# Designing a nanobody against a redoxin domain-containing protein

The target was a redoxin domain-containing protein from unclassified Actinomycetota, and the sequence used may represent just one of its domains.

Target sequence: MGSTFGVGRQAPTFTLPATDGGTVSLSDYRGDWLPVLVFFVADDPRTLARLTAFSAAAEALWGLRGQLVGVAVAEPEDLRRVEESSGGLSFPLLSDADGRVSRSYSAFGGPGSEATPLAVVVDRSGKIVWSGRDDQATPMAVIAAFRDVVR

The binding site combined helices, part of a strand and neighboring loops. The binder was a nanobody (VHH) of 126 residues, with three variable loops called CDR1, CDR2 and CDR3.

Starting nanobody sequence: QVQLVESGGGLVQAGDSLRLSCAASGRTSSIVGVAWFRQAPGKEREFVAAIMWNSGKTYYADSVRGRFTISKDNAKNTVNLRMNSLKSEDTAIYYCAARTRYGLEGYDSEGGYTYWGQGTQVTVSS

The two are predicted to dock like this:
Amino acid sequence: MGSTFGVGRQAPTFTLPATDGGTVSLSDYRGDWLPVLVFFVADDPRTLARLTAFSAAAEALWGLRGQLVGVAVAEPEDLRRVEESSGGLSFPLLSDADGRVSRSYSAFGGPGSEATPLAVVVDRSGKIVWSGRDDQATPMAVIAAFRDVVR
Amino acid sequence: QVQLVESGGGLVQAGDSLRLSCAASGRTSSIVGVAWFRQAPGKEREFVAAIMWNSGKTYYADSVRGRFTISKDNAKNTVNLRMNSLKSEDTAIYYCAARTRYGLEGYDSEGGYTYWGQGTQVTVSS
């Protein structure tokens, strides 16, 4: 069973290194912003296209008070390479090097499976109000869900 | 790297108008937003106005709303601040700043902006 992850539950907390040398905590969003957590696999061949699509949607989410944050099991150096390969991203990437945060969100697939795309929307109180995997972990699905949740 | 250069500052009378420009160079394709901040003598630097590069959406501090207009010229990579009905309280060094991310900081927070110009002085006399 493991973590208490799920819609309606409190989001697992974290403090993770960002690629710019600082740190980001889930609690940094309290108040006016709703974090949109995008879990990804740094060396997956689909990652650049996926992150670029989210980067293109970032302003629309930001206008609705949503803040995109990418999280991956990778060292900061590996994530900087992802940023460079994308030509730059409009949202931060966080290093979950030991995988503890990703596991608490059940962002990995089961034993022997590939990592599964996951997006999570967290409200002002730290509660998970939406999550989507696979074909629901897209910018379009997140924006649609975000508008339903925050209205 | 992005470089920003402000121009158009000067000495004007209360009630006058003035137009500031911010010219961007370097990796300008990475810019997602530009803002003007200002710092009056003895005060902290404060937000004035912002424009988002992709949408063109604009934001204003309450103290300038209705008097100032921010706009962009994509062909010249410039952002302009038209300042009407100037008051002595508008006296400040005006800074242009650019952001490349929509991260944790709102449009009105200095921390959201990575690249900064050197500033241009605006002095409004009565």

All structures and binding outcomes described here were computed, not measured. Residues are numbered sequentially along each chain rather than by an antibody convention.

In the starting model, CDR3 supplied most of the interface. Its Tyr102 lay against target Ala58, Glu59, Trp62 and Ser90, while Arg101 rested on target Ser90 and Phe91 and formed a salt bridge with Glu83. Binder Gly103 and Leu104 made backbone hydrogen bonds to target Gln67, and Leu104 also touched target Tyr29. Binder Arg99 and Tyr107 leaned on target Trp62. From CDR2, Met52 contacted target Glu59 and Trp62, and Ser55 hydrogen-bonded to Glu59. Each trial mutated the parent sequence, meaning the best design up to that point.

Trial 1. Tyr102Lys, in CDR3, was computed to be strongly unfavorable. The tyrosine had sat between the target helix bearing Ala58, Glu59 and Trp62 and the loop bearing Ser90, hydrogen-bonding to both. The variant could not be placed reliably on the target. Although lysine could in principle pair with Glu59, a flexible, charged chain was probably a poor substitute for a broad ring.

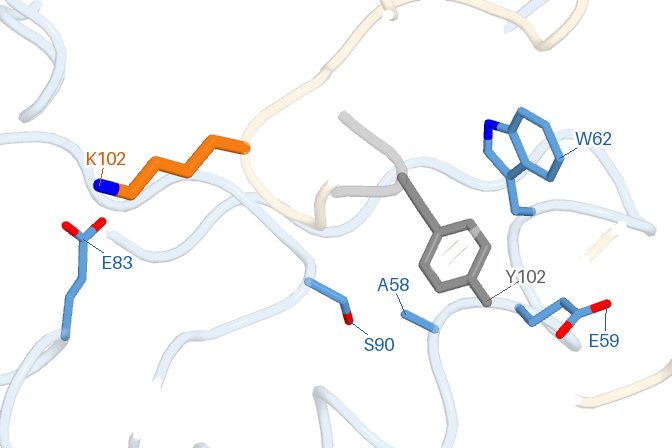
Tyr102Lys laid onto the parent's pose, with the old side chain in gray, the new one in orange, and target Ala58, Glu59, Trp62, Glu83 and Ser90 in blue. Each close-up shows one of several predicted models, with close polar atoms joined by dashes; some don't hold up in repeat predictions, and the text doesn't count them.

Trial 2. Tyr102Asp was also computed to be highly unfavorable. Again, no dependable binding arrangement emerged. Aspartate is much shorter than tyrosine and would bring a negative charge close to target Glu59. Since both signs of charge fared badly, loss of the ring's packing was the likeliest shared cause.

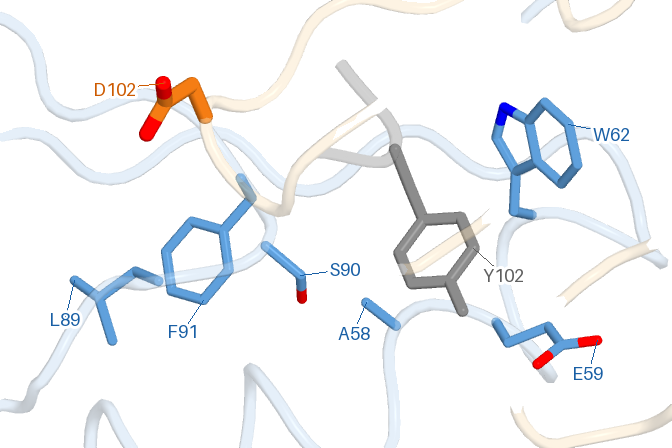
Tyr102Asp laid onto the parent's pose, among target Ala58, Glu59, Trp62, Leu89, Ser90 and Phe91.

Trial 3. The CDR3 mutation Thr100Tyr was computed to be about neutral. Threonine had only grazed target Leu89 and Ser90, and the larger tyrosine did no more. Binder Tyr102 lost its backbone hydrogen bonds to target Trp62 and Gln67 at no evident net cost. The added ring apparently found nothing useful to cover, and the starting design remained the parent sequence.

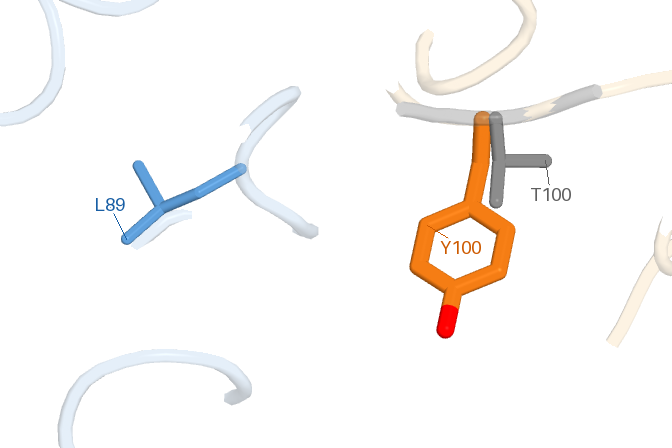
Thr100Tyr beside target Leu89.

Trial 4. Together, Tyr59Val in CDR2 and Arg101Leu and Tyr107Met in CDR3 were computed to be favorable. Binder position 59 had no stable target contact before or after. Leu101 kept the packing against target Ser90 and Phe91 but gave up the salt bridge to Glu83, and Met107 took over the tyrosine's contact with target Trp62. Elsewhere, binder Arg99 came off Trp62, and Tyr102 lost its backbone hydrogen bonds to target Trp62 and Gln67. These contact changes did not explain the gain, and no single mutation could be credited. All three entered the parent sequence.

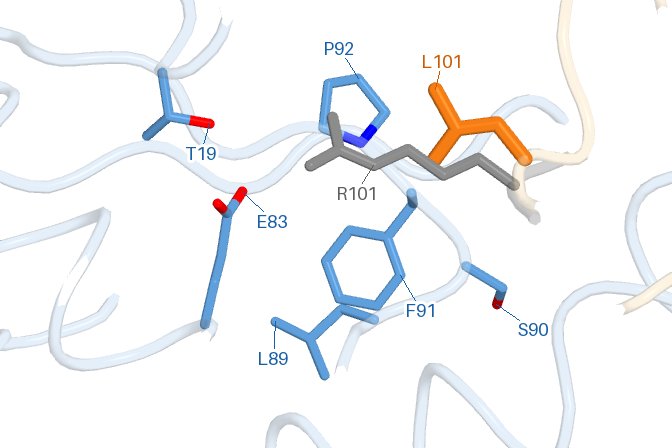
Arg101Leu near target Thr19, Glu83, Leu89, Ser90, Phe91 and Pro92.

Trial 5. Tyr102Phe, which removed only a hydroxyl group, was computed to be favorable. The hydrogen bond to target Glu59 disappeared, but the ring still lay against Ala58, Glu59, Trp62 and Ser90, and the backbone still paired with that of Ser90. This suggested that the ring was the valuable part. A hydroxyl must shed water to enter an interface, and its hydrogen bond may not have repaid that cost. Phe102 was carried forward.

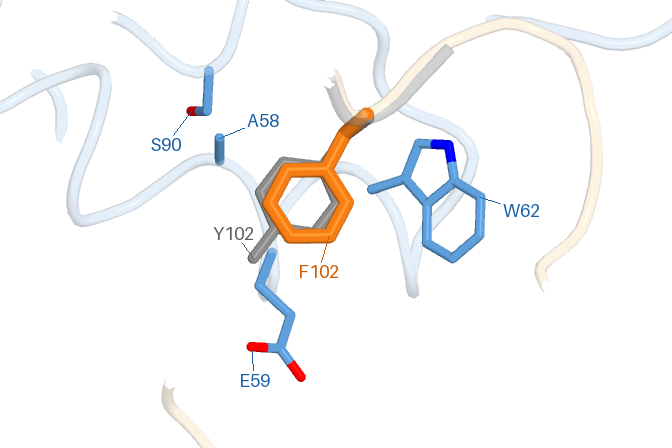
Tyr102Phe with target Ala58, Glu59, Trp62 and Ser90.

Trial 6. The CDR3 combination Phe102Tyr, Leu104Pro and Met107Tyr was computed to be strongly unfavorable. The nanobody adopted a different pose. Residue 102 left the target helix to lie along Ser90, Phe91 and Pro92, with a backbone hydrogen bond to Leu89. Residue 104 moved from target Tyr29, Trp33 and Gln67 to Glu84 and Gly87, and residue 107 from Trp62 to Asp20. Both tyrosines had been compatible with the original pose, so proline, which restricts the backbone and lacks an amide hydrogen, was the main suspect, though it was not tested alone.

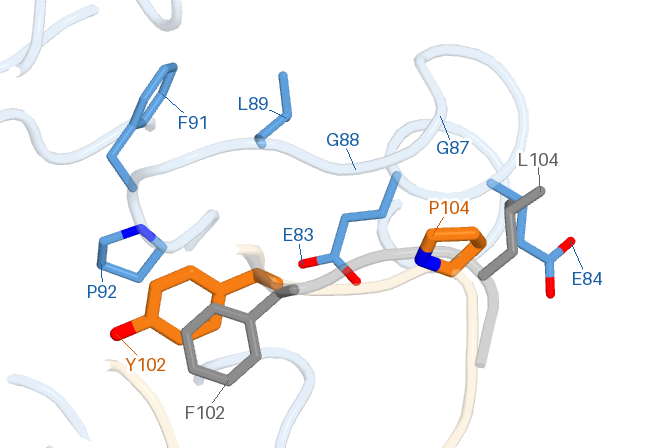
Phe102Tyr and Leu104Pro, with the parent laid onto the new pose, near target Glu83, Glu84, Gly87, Leu89, Phe91 and Pro92.

Trial 7. Ser55Glu, Leu101Phe and Gly103Met were jointly computed to be very unfavorable. In the parent, Ser55 had hydrogen-bonded to target Glu59, Leu101 had rested on Ser90 and Phe91, and the Gly103 backbone had bonded to Trp62 and Gln67. The variant had no trustworthy placement. Repulsion between the new glutamate and Glu59 was plausible, as was crowding by the two larger CDR3 side chains, but the effects could not be separated.

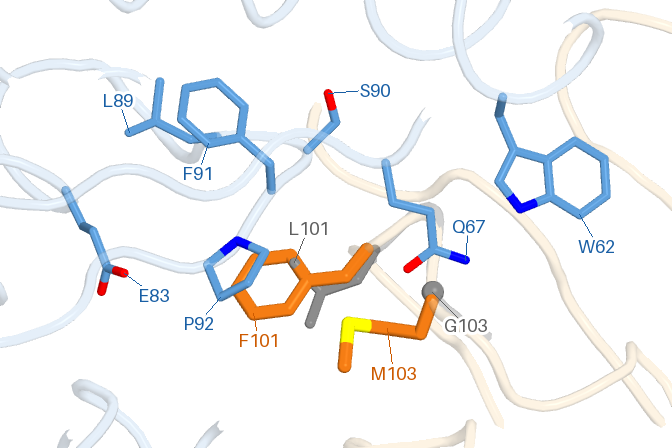
Leu101Phe and Gly103Met with target Trp62, Gln67, Glu83, Ser90 and Phe91.

Trial 8. Restoring the original residue with Leu101Arg was computed to be roughly neutral. Arginine regained the salt bridge to target Glu83 and touched Pro92 as well as Ser90 and Phe91. Salt bridges exposed to water often add little, and the packing that both residues offered may have mattered more. The result also hinted that Arg101Leu had not driven the gain in trial 4. The parent sequence kept leucine.

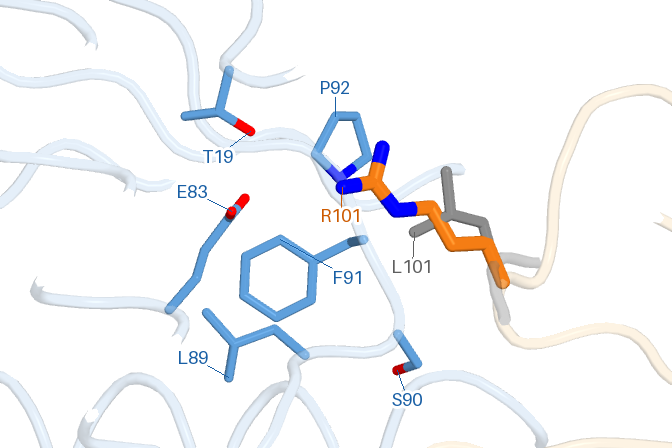
Leu101Arg near target Thr19, Glu83, Leu89, Ser90, Phe91 and Pro92.

Trial 9. In CDR2, Ser55Thr was computed to be unfavorable. Threonine preserved the hydrogen bond to target Glu59 and added packing against it, so the contacts gave no clear reason for the decline. Its branched side chain may have suited the local backbone less well. An extra contact did not by itself make a better design.

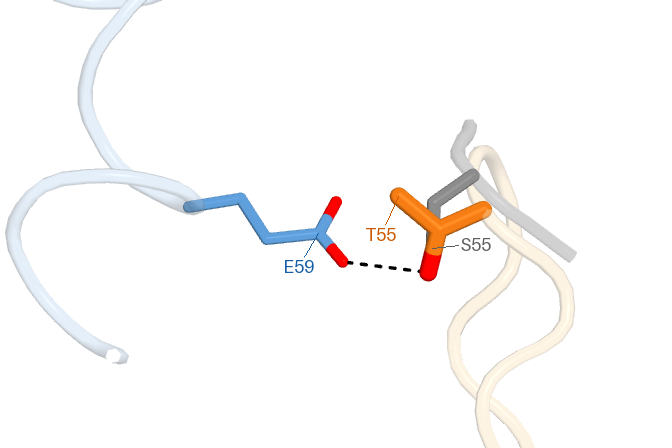
Ser55Thr beside target Glu59.

Trial 10. Arg27Lys and Ser29Asp in CDR1, combined with Asn54Leu in CDR2, were computed to be strongly unfavorable. All three original residues sat at the fringe: Arg27 brushed target Glu83, Glu84, Gly87 and Gly88, Ser29 brushed Gly87, and Asn54 just reached Glu59. Such light contacts did not explain why the variant lacked a reliable pose. An aspartate near an acidic patch, or a change in CDR2 shape, could have contributed.

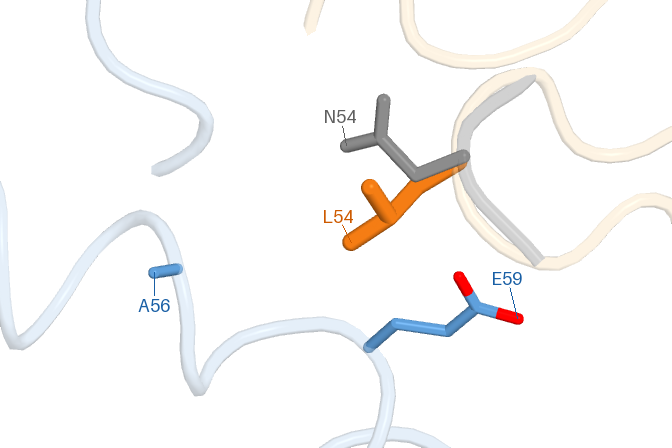
Asn54Leu laid onto the parent's pose, near target Ala56 and Glu59.

Trial 11. The CDR3 pair Leu101Trp and Gly103Ser was computed to be highly unfavorable. Tryptophan retained target Ser90 and Phe91, reached Asp20 and Pro92, and hydrogen-bonded to the Leu89 backbone. Ser103 kept the backbone bonds to target Trp62 and Gln67, and binder Leu104 gained contact with target Asp28. The contacts therefore did not account for the loss. Accommodating either new side chain might have strained the loop.

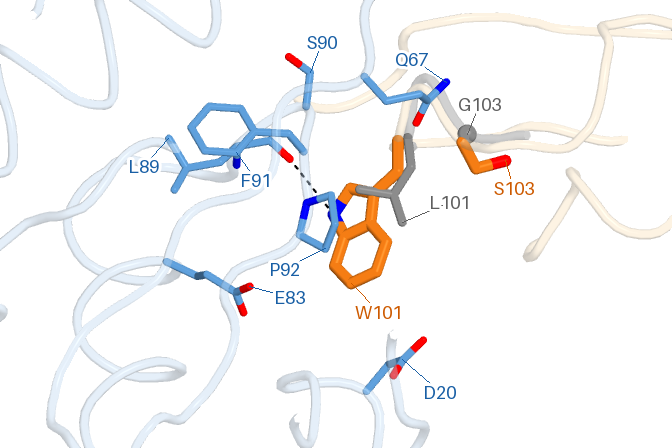
Leu101Trp and Gly103Ser with target Asp20, Gln67, Leu89, Ser90, Phe91 and Pro92.

Trial 12. Ser29Pro with Leu104Asp was computed to be unfavorable by a large margin. In CDR1, proline lost the serine's faint contact with target Gly87. In CDR3, leucine had lain against target Tyr29, Trp33 and Gln67, whereas aspartate touched only Trp33. Reduced packing and a negative charge near target Asp28 offered a reasonable explanation, although an effect of the proline could not be excluded.

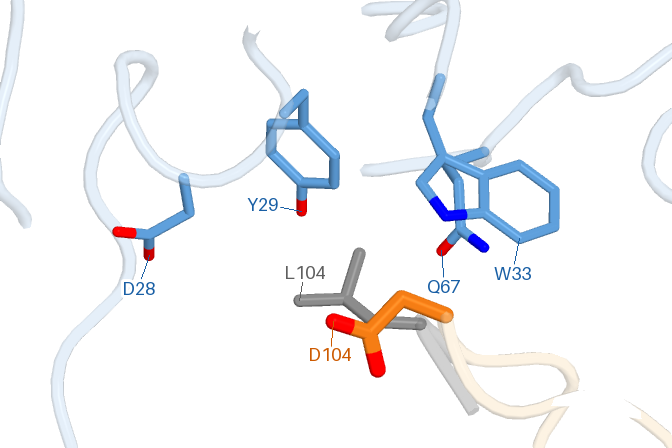
Leu104Asp among target Asp28, Tyr29, Trp33 and Gln67.

Trial 13. The adjacent CDR3 mutations Gly103Thr and Leu104Arg were computed to be favorable. Arg104 lay along target Asp28, Tyr29 and Trp33, forming a salt bridge with Asp28 and a backbone hydrogen bond to Trp33. Thr103 kept the backbone bond to target Trp62 but lost the one to Gln67, which now bonded to the backbone of binder Phe102. Arginine probably suited this patch because its long chain could cover aromatic surface while its charged tip reached the acid. Neither mutation was tested alone, and both joined the parent sequence.

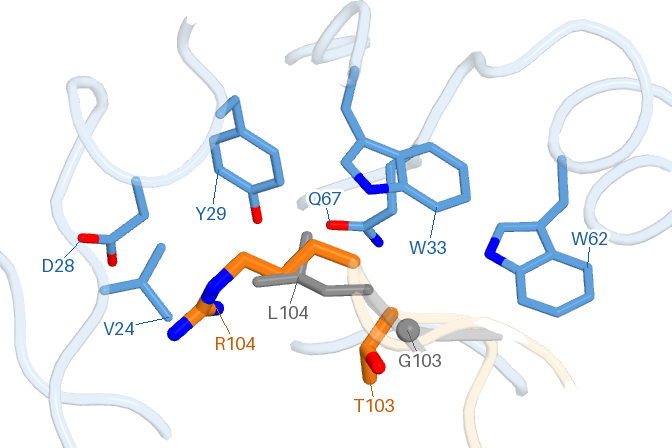
Gly103Thr and Leu104Arg with target Val24, Asp28, Tyr29, Trp33, Trp62 and Gln67.

Trial 14. Made together, Ser55Ala and Met107Trp were computed to be strongly unfavorable. Lacking a hydroxyl, Ala55 lost the hydrogen bond to target Glu59 and scarcely reached it. Trp107 contacted target Trp62, as methionine had. The missing bond, the bulk of the new ring, or both could have been responsible.

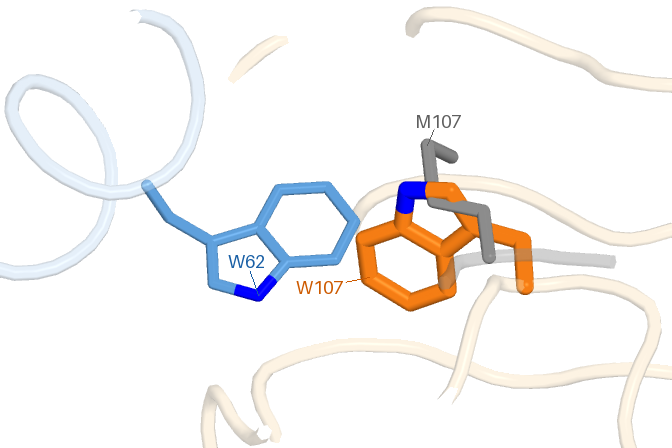
Met107Trp beside target Trp62.

Trial 15. The set Ser55Gly, Phe102His and Glu105Asp was computed to be very unfavorable. No credible pose was found from which to read new contacts. Glycine removed the hydroxyl that had bonded to target Glu59, and histidine put a smaller, more polar ring where phenylalanine had met target Ala58, Glu59, Trp62 and Ser90. Either seemed a likelier cause than shortening binder Glu105, which had only skimmed Trp62.

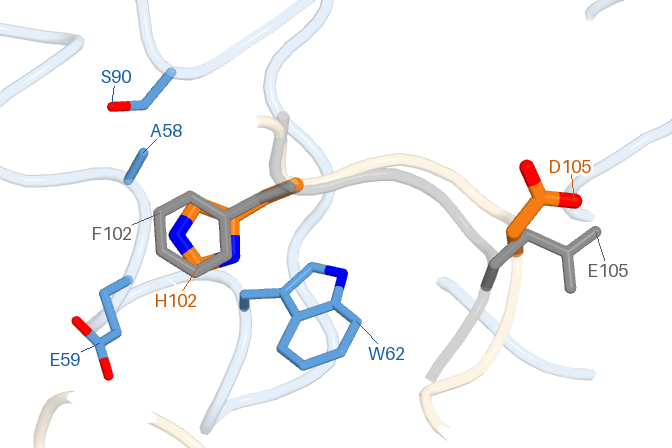
Phe102His and Glu105Asp with target Ala58, Glu59, Trp62 and Ser90.

Trial 16. On its own, Met107Gly was computed to be highly unfavorable. Methionine had rested against target Trp62, and without that side chain the nanobody could not be positioned with confidence. Glycine both removes packing surface and loosens the backbone, so residue 107 may have supported the shape of CDR3 as well as covering the tryptophan.

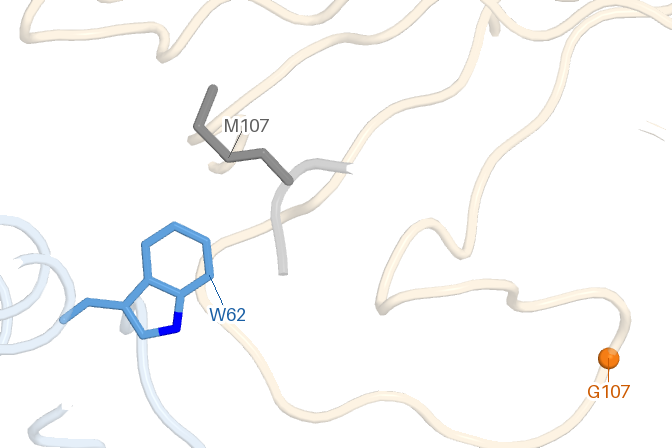
Met107Gly laid onto the parent's pose, beside target Trp62.

Trial 17. Leu101Arg, Thr103Arg and Arg104Ala, all in CDR3, were computed to be unfavorable. Arg101 formed a salt bridge with target Glu83 but no longer contacted Phe91. Arg103 formed another with target Asp20 and made backbone bonds to Trp62 and Gln67. Ala104 still touched target Tyr29 and Trp33, but lost Asp28, and its backbone bond switched from Trp33 to Gln67. Because Leu101Arg had been neutral earlier, the cost probably arose at 103 or 104. The new salt bridges did not make up for it.

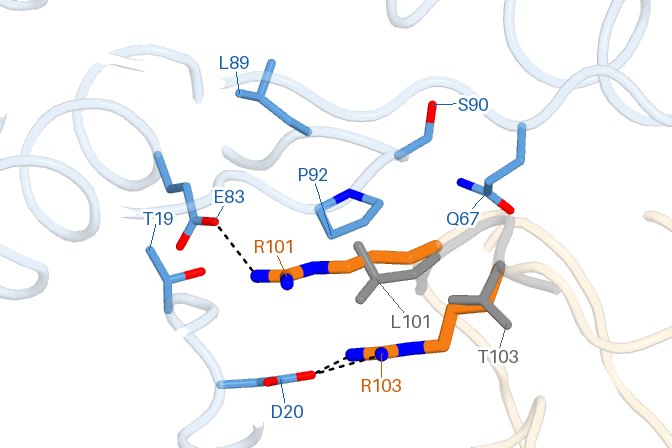
Leu101Arg and Thr103Arg with target Thr19, Asp20, Gln67, Glu83, Leu89, Ser90 and Pro92.

Trial 18. The CDR2 mutation Asn54Ser was computed to be essentially neutral. Both residues made only glancing contact with target Glu59, consistent with an edge position that accepted either small polar side chain. The parent sequence retained asparagine.

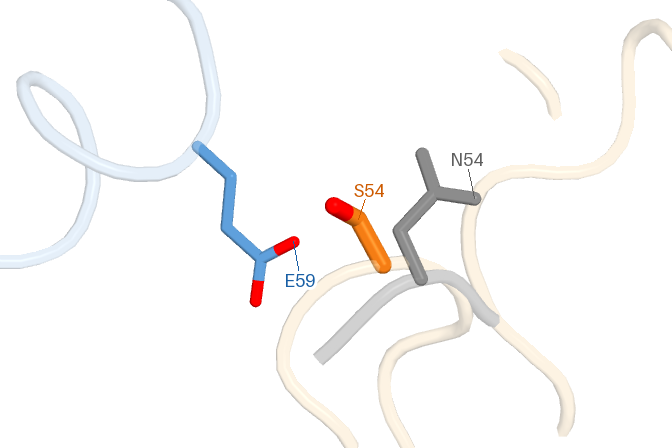
Asn54Ser beside target Glu59.

The best design overall came from trial 13 and carried Tyr59Val, Arg101Leu, Tyr102Phe, Gly103Thr, Leu104Arg and Tyr107Met. It was computed to be far more favorable than the starting nanobody, although its interface was predicted with only moderate confidence.

Final nanobody sequence: QVQLVESGGGLVQAGDSLRLSCAASGRTSSIVGVAWFRQAPGKEREFVAAIMWNSGKTVYADSVRGRFTISKDNAKNTVNLRMNSLKSEDTAIYYCAARTLFTREGMDSEGGYTYWGQGTQVTVSS

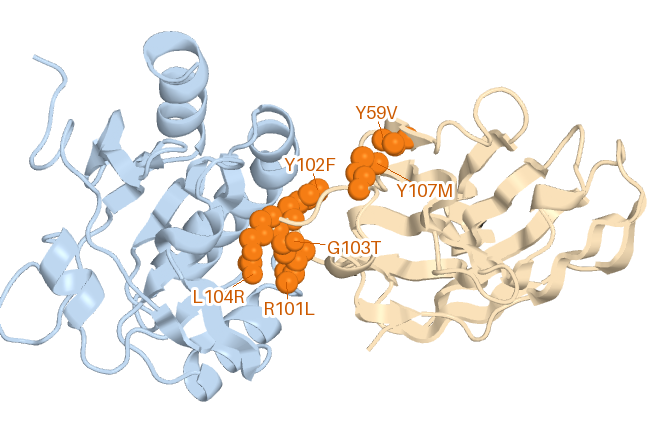
The whole final complex, with the target in pale blue, the binder in pale orange and the side chains that differ from the start as orange spheres.

Taken together, the predictions favored a CDR3 anchored by an aromatic ring at binder position 102, between the target's Ala58, Glu59 and Trp62 on one side and Ser90 on the other. Phenylalanine was preferred to tyrosine there. Target Trp62 was further covered by binder Met52, Met107 and Arg99, which was back in contact in the final model, and position 107 appeared to need a side chain able to pack. At binder position 55, the predictions favored serine as a small hydrogen-bonding partner for target Glu59. Leucine and arginine served about equally at 101, against target Ser90 and Phe91. Arg104, introduced with Thr103, matched the acidic and aromatic patch of target Asp28, Tyr29 and Trp33.

The clearest things to avoid in the binder, according to the predictions, were lysine or aspartate at 102, glycine at 107 and, less severely, threonine at 55. Aromatic residues at 101, tryptophan at 107, other replacements of Ser55, and proline, aspartate or alanine at 104 were also suspect, but appeared only in combinations. Added contacts and salt bridges were no guarantee of stronger predicted binding, and the favored designs all kept the ring at 102, the packing around target Trp62 and the serine's bond to target Glu59.